User: The target is a DUF2218 domain-containing protein from Microbacteriaceae.

Target sequence: MLALTATVRPTDSSLPLVLLRERLHRFEHVPVAPNRTMVLIQGVGRVLVRDEVTTLRLDAVARYEDMLDTIRAVITKEVAGSVLPESRDGLTLTWERPHTVPVELR

Starting nanobody, numbered sequentially along the chain: QVQLVESGGGLVRTGGSLRLSCAASGSILFDNPVKWYRQAPGLQREWIATIGFFGRTKYASSVEGRFTGSRENEETVYLYLNNLEPEDTAVYYCEVNDNYRGKNYWGQGTQVTVSS

Here is the predicted structure of the unmutated complex.
Amino acid sequence: MLALTATVRPTDSSLPLVLLRERLHRFEHVPVAPNRTMVLIQGVGRVLVRDEVTTLRLDAVARYEDMLDTIRAVITKEVAGSVLPESRDGLTLTWERPHTVPVELR
Amino acid sequence: QVQLVESGGGLVRTGGSLRLSCAASGSILFDNPVKWYRQAPGLQREWIATIGFFGRTKYASSVEGRFTGSRENEETVYLYLNNLEPEDTAVYYCEVNDNYRGKNYWGQGTQVTVSS
Repeated sequence: MLALTATVRPTDSSLPLVLLRERLHRFEHVPVAPNRTMVLIQGVGRVLVRDEVTTLRLDAVARYEDMLDTIRAVITKEVAGSVLPESRDGLTLTWERPHTVPVELR
Repeated sequence: QVQLVESGGGLVRTGGSLRLSCAASGSILFDNPVKWYRQAPGLQREWIATIGFFGRTKYASSVEGRFTGSRENEETVYLYLNNLEPEDTAVYYCEVNDNYRGKNYWGQGTQVTVSS
């Protein structure tokens, strides 16, 4: 299994982060802890959404690199869709390769 | 190469129970549902169950309430057949549709025979 981690931070207000949480819940999902939700992108992989109040951390796992690339594209689209067209409120999205994978994704 | 193998079939009397297994290689069950089908002699293959995620499973009306599917792990899915009737006699198949790779995988089937 291959993994990537995203960190999503608001630039101004937290409204886009709230909208992102709601958009991610449009995928098949289940809560796994009070601040952790498992999201399934069927046929592609899984994403653990960790709500850290002022940030969201997204741990993506997939079988292959091209599937992980697809998850990255999906998340990028959902982040962009969480920002209102004429608002100054936005989100920053950064990716990294994690050293370890959360137990919920193993 | 991904392979699917069904097992657990056999001969049982009416009212009996069996547990079928679908074993998959290549971690394909991590992100794909497993579909169960059956084919009785002279009939077309019939969908009977889809084993999804997070405890979500769907059944054909002909088997709902009697059959139960579950995931054991990333490589194995079970289908529990309860209160079996002679009309349940068939070869049972599991299928995985990997639309991302454009491939469809089937097992070779396992025979279930229900006697009166």

Expert: All structures and effects on binding here come from computation rather than measurement.

User: What does histidine in place of the binder's Phe30, in CDR1, do?

Expert: It is expected to hurt. Phe30 rests against the target's Met1, Gly45, Arg46 and Val61, and its backbone hydrogen-bonds to Arg46. The histidine mutant has no reliable docked structure, so I can only infer that a smaller, more polar ring suits this patch less well.

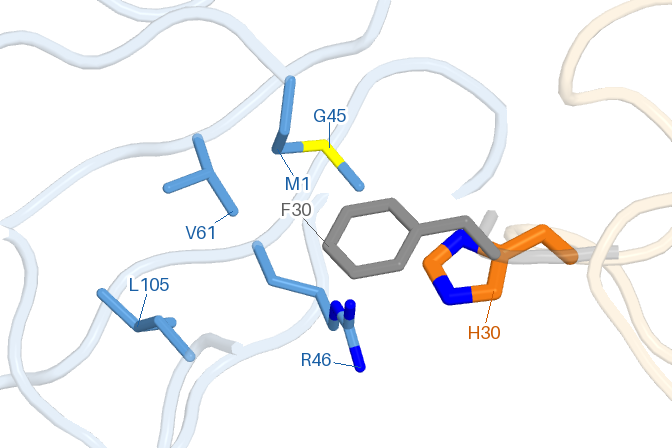
Histidine in place of Phe30 near Met1, Arg46 and Val61, with the old side chain gray, the new one orange and target residues blue. The close-ups each come from a single predicted structure, whose polar contacts are dashed; the description keeps to bonds found in a majority of the models.

User: And serine in place of the neighboring Asp31?

Expert: The predicted effect is negative. Asp31 lies against the target's Gly43 and Val44, bonds backbone to backbone with Gly43 and forms a salt bridge with Arg63. Uncharged serine cannot form that bridge, though this mutant's placement is too uncertain to show what else changes.

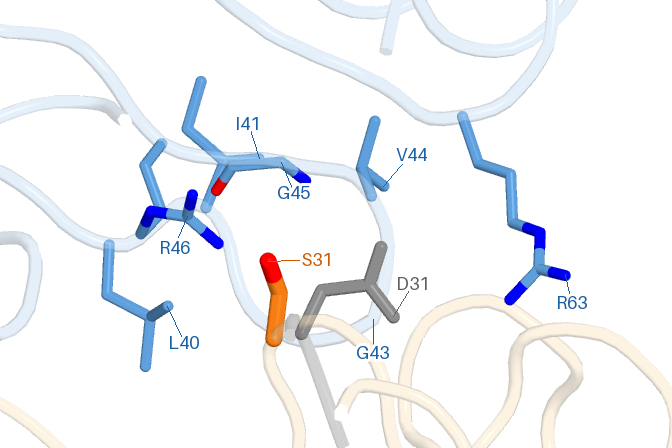
Serine in place of Asp31, with target Gly43, Val44 and Arg63.

User: What about glutamate in place of Asp98, in CDR3?

Expert: It is predicted to improve binding greatly, and this mutant becomes the running best. Both acids pair with the target's Arg63, while the binder's Arg101 loses contact with target Tyr64. Glutamate's extra reach might ease the pairing, but the contacts don't explain so large a gain.

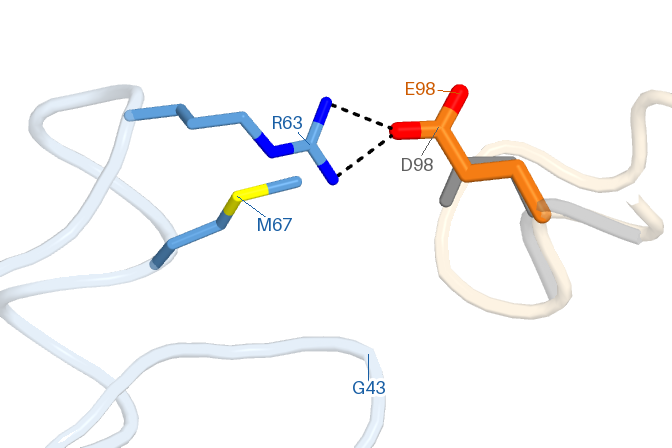
Glutamate in place of Asp98, with target Gly43, Arg63 and Met67.

User: Keeping Glu98, what happens with tyrosine in place of Arg101, also in CDR3?

Expert: That is predicted to be very harmful, so Arg101 stays. Arginine forms a salt bridge with the target's Asp66. Tyrosine hydrogen-bonds to Asp66 and leans on Tyr64 and Met67, which in this setting apparently fails to make up for the lost charge pair.

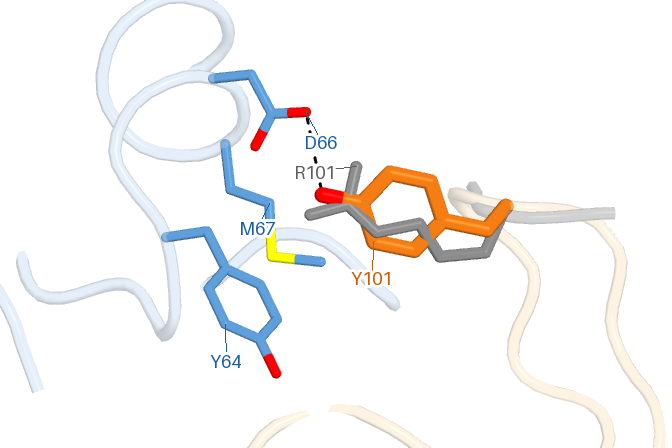
Tyrosine in place of Arg101, with target Tyr64, Asp66 and Met67.

User: How does isoleucine in place of Pro33, in CDR1, fare?

Expert: It is predicted to destabilize the complex severely. Proline sits against the target's Gln42, whereas the mutant cannot be positioned with confidence. Proline's ring restricts the backbone, so it may hold the loop in a useful shape.

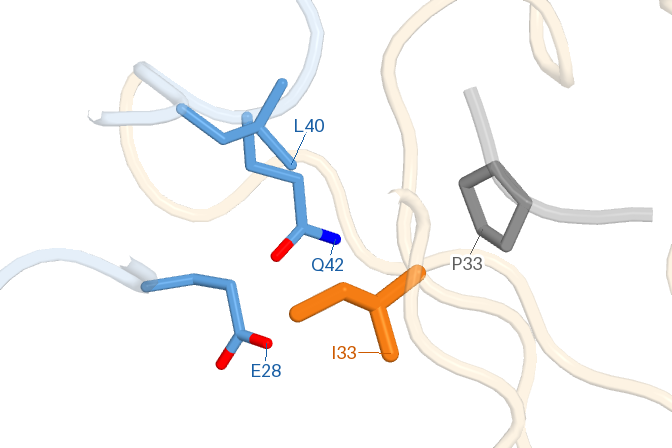
Isoleucine in place of Pro33, with target Glu28, Leu40 and Gln42.

User: And alanine in place of Phe30?

Expert: Alanine is expected to hurt badly. No dependable arrangement emerges, but a methyl group presumably cannot cover the surface that the ring occupies on the target's Met1, Gly45, Arg46 and Val61.

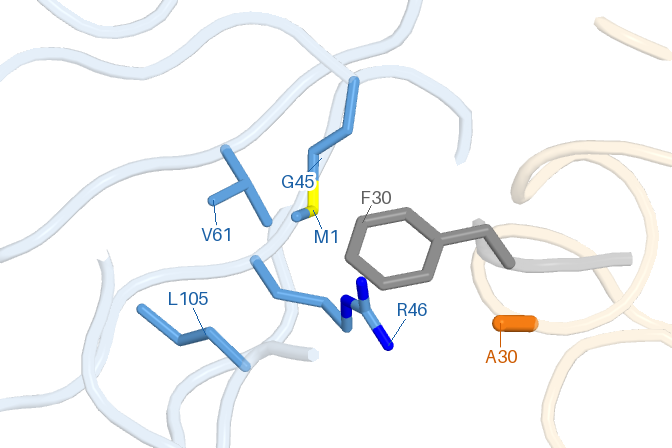
Alanine in place of Phe30, with target Met1, Gly45, Arg46 and Val61.

User: What does glutamate in place of Tyr100, in CDR3, do?

Expert: It is predicted to impair binding. Tyr100 nestles against the target's Val44, Asp66, Met67 and Thr70, hydrogen-bonding to Thr70 and the Asp66 backbone. Glutamate gives all that up and only grazes Gly43. The binder's Arg101 picks up Tyr64 and Met67, seemingly too little to replace the ring.

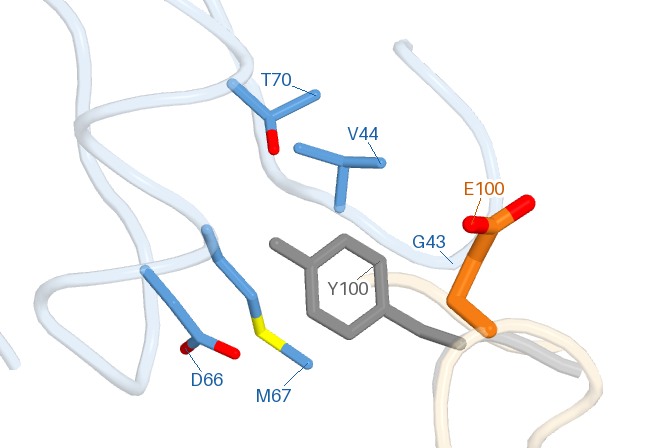
Glutamate in place of Tyr100, with target Val44, Asp66, Met67 and Thr70.

User: What about valine in place of Phe53, in CDR2?

Expert: This substitution is predicted to be helpful and joins Glu98 in the running best. Valine keeps the hydrophobic contact with the target's Leu40. The binder's Phe54 gains target Val39, while its Arg56 loses a salt bridge to Glu28. A smaller neighbor may let Phe54 settle more closely.

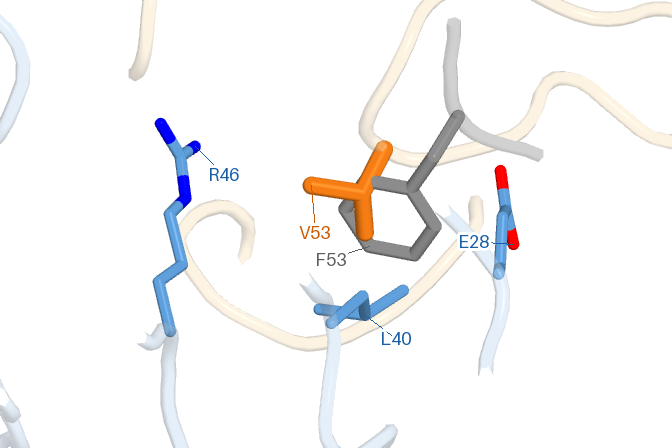
Valine in place of Phe53, with target Glu28, Leu40 and Arg46.

User: Next door, what about tryptophan in place of Phe54?

Expert: The predicted effect is strongly negative. Either ring touches the target's Glu28, His29, Val30, Met38, Val39, Leu40 and Arg46. Elsewhere, though, the binder's Ser27 leaves Arg63, Phe30 leaves Gly45, and framework Glu74 loses its salt bridge to Arg46. The bulkier ring probably nudges the binder out of position.

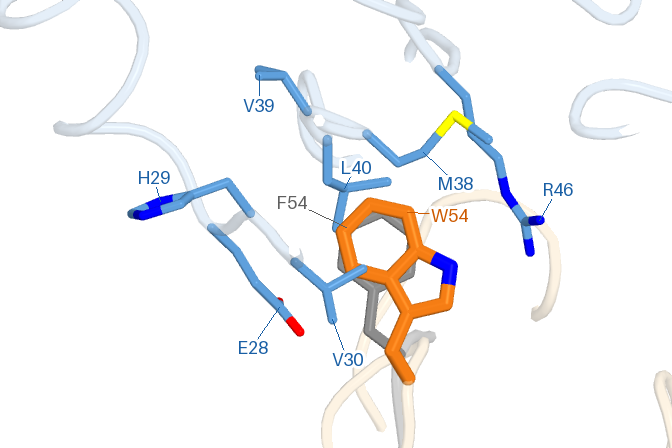
Tryptophan in place of Phe54, with target Val30, Met38, Leu40 and Arg46.

User: And serine in place of Pro33?

Expert: It is predicted to impair binding sharply. Serine replaces proline's packing on the target's Gln42 with hydrogen bonds, and the binder gains others to Gln42 and Glu28. Yet its Phe30 slips off Gly45 and Val61, and Ser27 off Arg63. This again suggests that proline organizes CDR1.

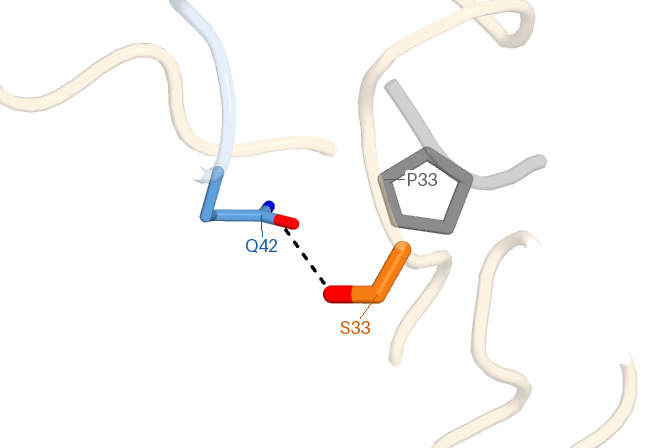
Serine in place of Pro33, with target Gln42.

User: How does leucine in place of Phe30 do?

Expert: Leucine is predicted to be very harmful. The backbone bond to the target's Arg46 survives, but the ring's packing disappears. The binder's Glu74 also parts from Arg46, and Tyr100 from Asp66. Hydrophobicity alone seems insufficient without a flat ring.

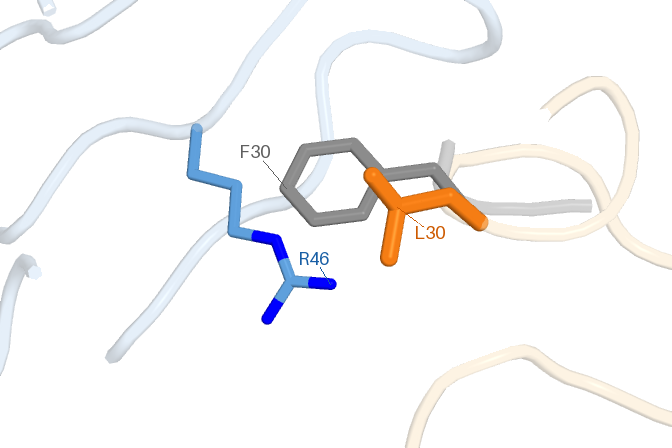
Leucine in place of Phe30 beside target Arg46, with the old binder overlaid on the new pose.

User: And tyrosine in place of Phe30?

Expert: It is predicted to destabilize the complex greatly. Tyrosine retains the target's Met1, Arg46 and Val61 and adds a hydrogen bond to the Leu105 backbone, but loses Gly45. Despite some new contacts elsewhere, the Glu74 and Tyr100 links lost with leucine break here too. Accommodating the hydroxyl may shift the binder.

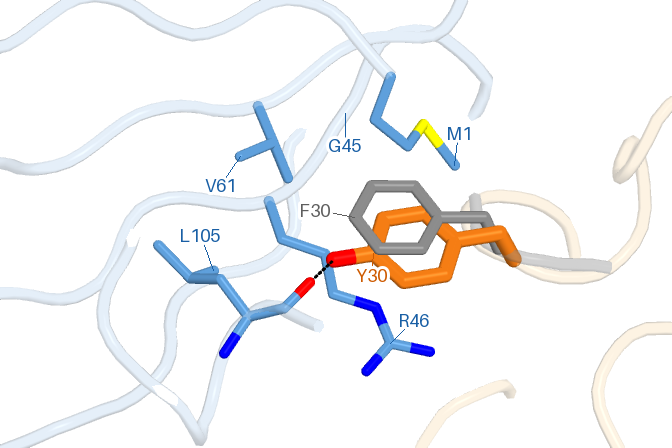
Tyrosine in place of Phe30, with target Met1, Gly45, Arg46, Val61 and Leu105.

User: What about combining aspartate in place of Ser27 and leucine in place of Asn32, both in CDR1, with aspartate in place of Glu98 and tyrosine in place of Arg101?

Expert: The combination is expected to help, and all of it enters the running best. Asp27 keeps serine's contact with the target's Arg63 and adds Met1. Leu32 packs against Gly43, which asparagine only brushed, and Asp98 still pairs with Arg63. Tyr101 trades the Asp66 salt bridge for a hydrogen bond and packing on Tyr64, Asp66 and Met67. No single substitution can take the credit, and since Tyr101 alone was predicted to hurt, its effect seems to depend on context.

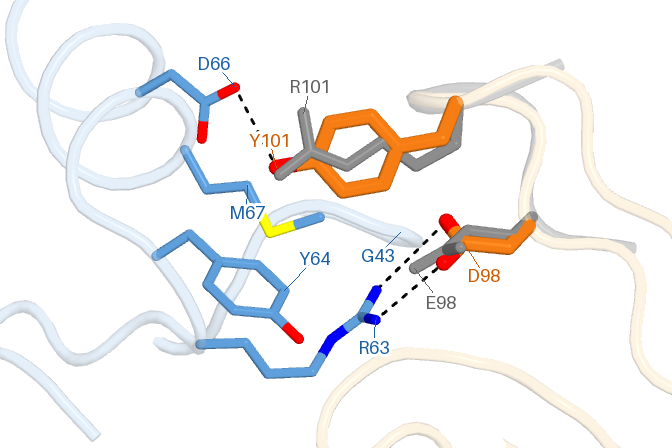
Tyrosine in place of Arg101 and aspartate in place of Glu98, with target Arg63, Tyr64, Asp66 and Met67.

User: From there, what about serine in place of Asp27, alanine in place of Phe30, asparagine in place of Leu32 and, in CDR2, asparagine in place of Thr57?

Expert: Together they are expected to hurt considerably. The new CDR1 residues merely skim the target, and position 57 makes no lasting contact either way. The binder's Asp31 leaves Gly43 and Val44 and pairs with Arg46. Ala30 is a likely contributor, given its earlier result alone.

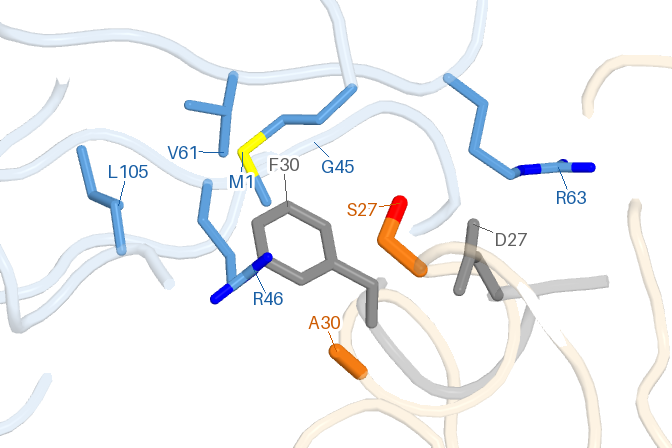
Alanine in place of Phe30 and serine in place of Asp27, with target Met1, Arg46, Val61 and Arg63.

User: What does glutamine in place of Phe54 do?

Expert: Its predicted effect is large and negative. Of the broad target patch under phenylalanine, glutamine reaches only Val30 and Leu40. A flexible, polar side chain is probably a poor cover for this largely hydrophobic surface.

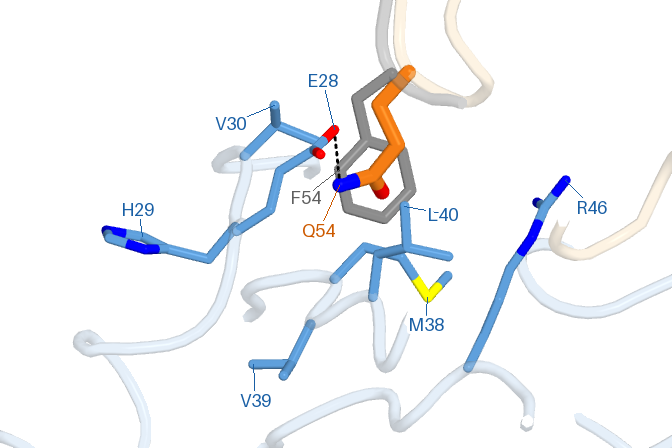
Glutamine in place of Phe54, with target Val30, Met38, Val39 and Leu40.

User: And serine in place of Asp27, phenylalanine in place of Leu29, leucine in place of Phe30 and tyrosine in place of Phe54, all together?

Expert: This mutant is predicted to impair binding severely. Ser27 loses the target's Met1, and Phe29 lacks even leucine's faint touch on Arg46. Leu30 exchanges Met1, Gly45 and the backbone bond for Ala62 and Arg63, while Tyr54 loses Glu28, His29 and Val39. Both phenylalanine sites are disturbed, so the blame cannot be apportioned.

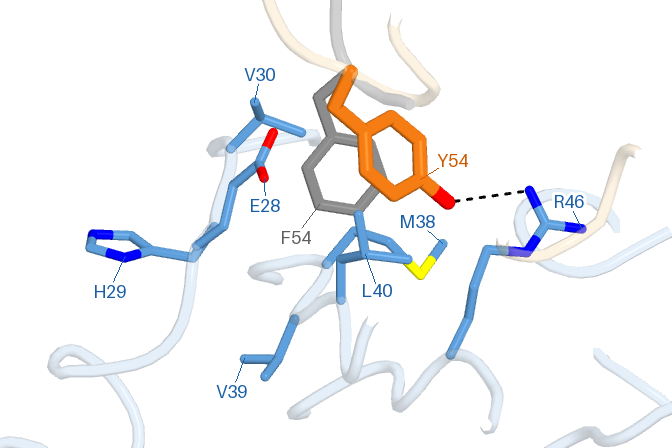
Tyrosine in place of Phe54, with target Glu28, His29, Val30, Met38, Val39 and Leu40.

User: How about glutamate in place of Asp31?

Expert: It is predicted to be very harmful. Glutamate preserves the salt bridge to the target's Arg63 and the backbone bond to Gly43, but the binder's Phe30 loses Gly45 and Tyr101 stops packing on Asp66. The longer chain may crowd the site, though these small changes hardly explain the size of the drop.

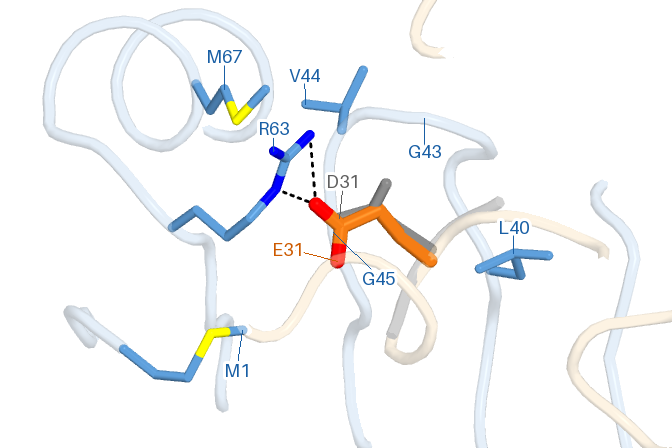
Glutamate in place of Asp31, with target Gly43, Val44, Gly45 and Arg63.

User: What about valine in place of Ile28, in CDR1, with asparagine in place of Leu32, phenylalanine in place of Val53 and arginine in place of Tyr101?

Expert: The set is predicted to destabilize the complex markedly. Val28 loses isoleucine's contact with the target's Arg63. Arg101 abandons the Tyr64, Asp66 and Met67 patch and lies near Arg63, where like charges may repel. Asn32 and Phe53 gain hydrogen bonds to Gly43 and Glu28 respectively, but the binder's Phe30 loses Gly45 and its bond to Arg46. Any of the substitutions could contribute.

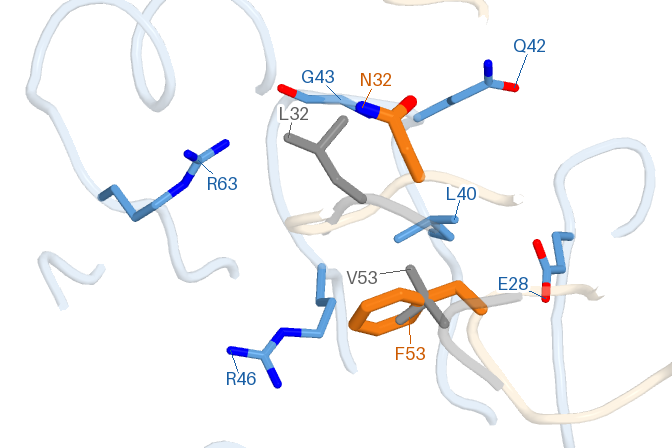
Phenylalanine in place of Val53 and asparagine in place of Leu32, with target Glu28, Leu40, Gly43 and Arg46.

User: And asparagine in place of Phe54?

Expert: Asparagine is expected to hurt a great deal. The mutant's docking is too uncertain to interpret, but a short amide is unlikely to match the ring's spread over the target's Val30, Met38, Val39 and Leu40.

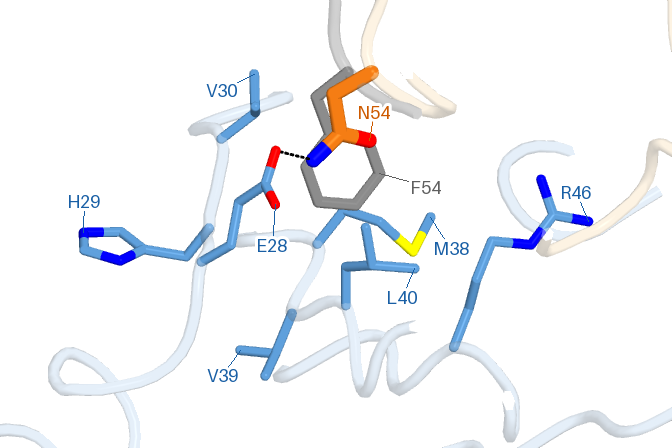
Asparagine in place of Phe54, with target Val30, Met38, Val39 and Leu40.

User: Which design comes out best overall?

Expert: The one carrying Asp27, Leu32, Val53 and Tyr101, with position 98 back at its original aspartate. It is predicted to bind far better than the start, with a confidently modelled interface.

Its sequence is: QVQLVESGGGLVRTGGSLRLSCAASGDILFDLPVKWYRQAPGLQREWIATIGVFGRTKYASSVEGRFTGSRENEETVYLYLNNLEPEDTAVYYCEVNDNYYGKNYWGQGTQVTVSS

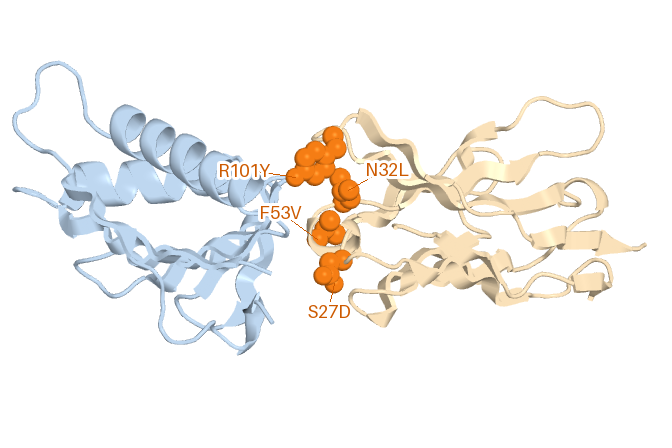
The final complex, with the target pale blue, the binder pale orange and side chains that differ from the start as orange spheres.

User: So what does this target want from a binder?

Expert: The predictions favor phenylalanine at binder position 30, against the target's Met1, Gly45, Arg46 and Val61, and at 54, over the strand surface around Val30, Met38 and Leu40. Tyr100 supplies both a ring and hydrogen bonds at the target's Asp66 to Thr70 helix.

They also favor acids facing the target's Arg63: aspartate specifically at 31, and either acid at 98, depending on context. Proline suits 33, and compact, hydrophobic valine suits 53. Asp27, Leu32 and Tyr101 are supported only as a group, alongside Asp98.

The predictions argue against shrinking, enlarging or adding polarity to either key phenylalanine, replacing Pro33, or exchanging Tyr100 for an acid. New hydrogen bonds appear to be a poor trade when they cost the close packing of those rings.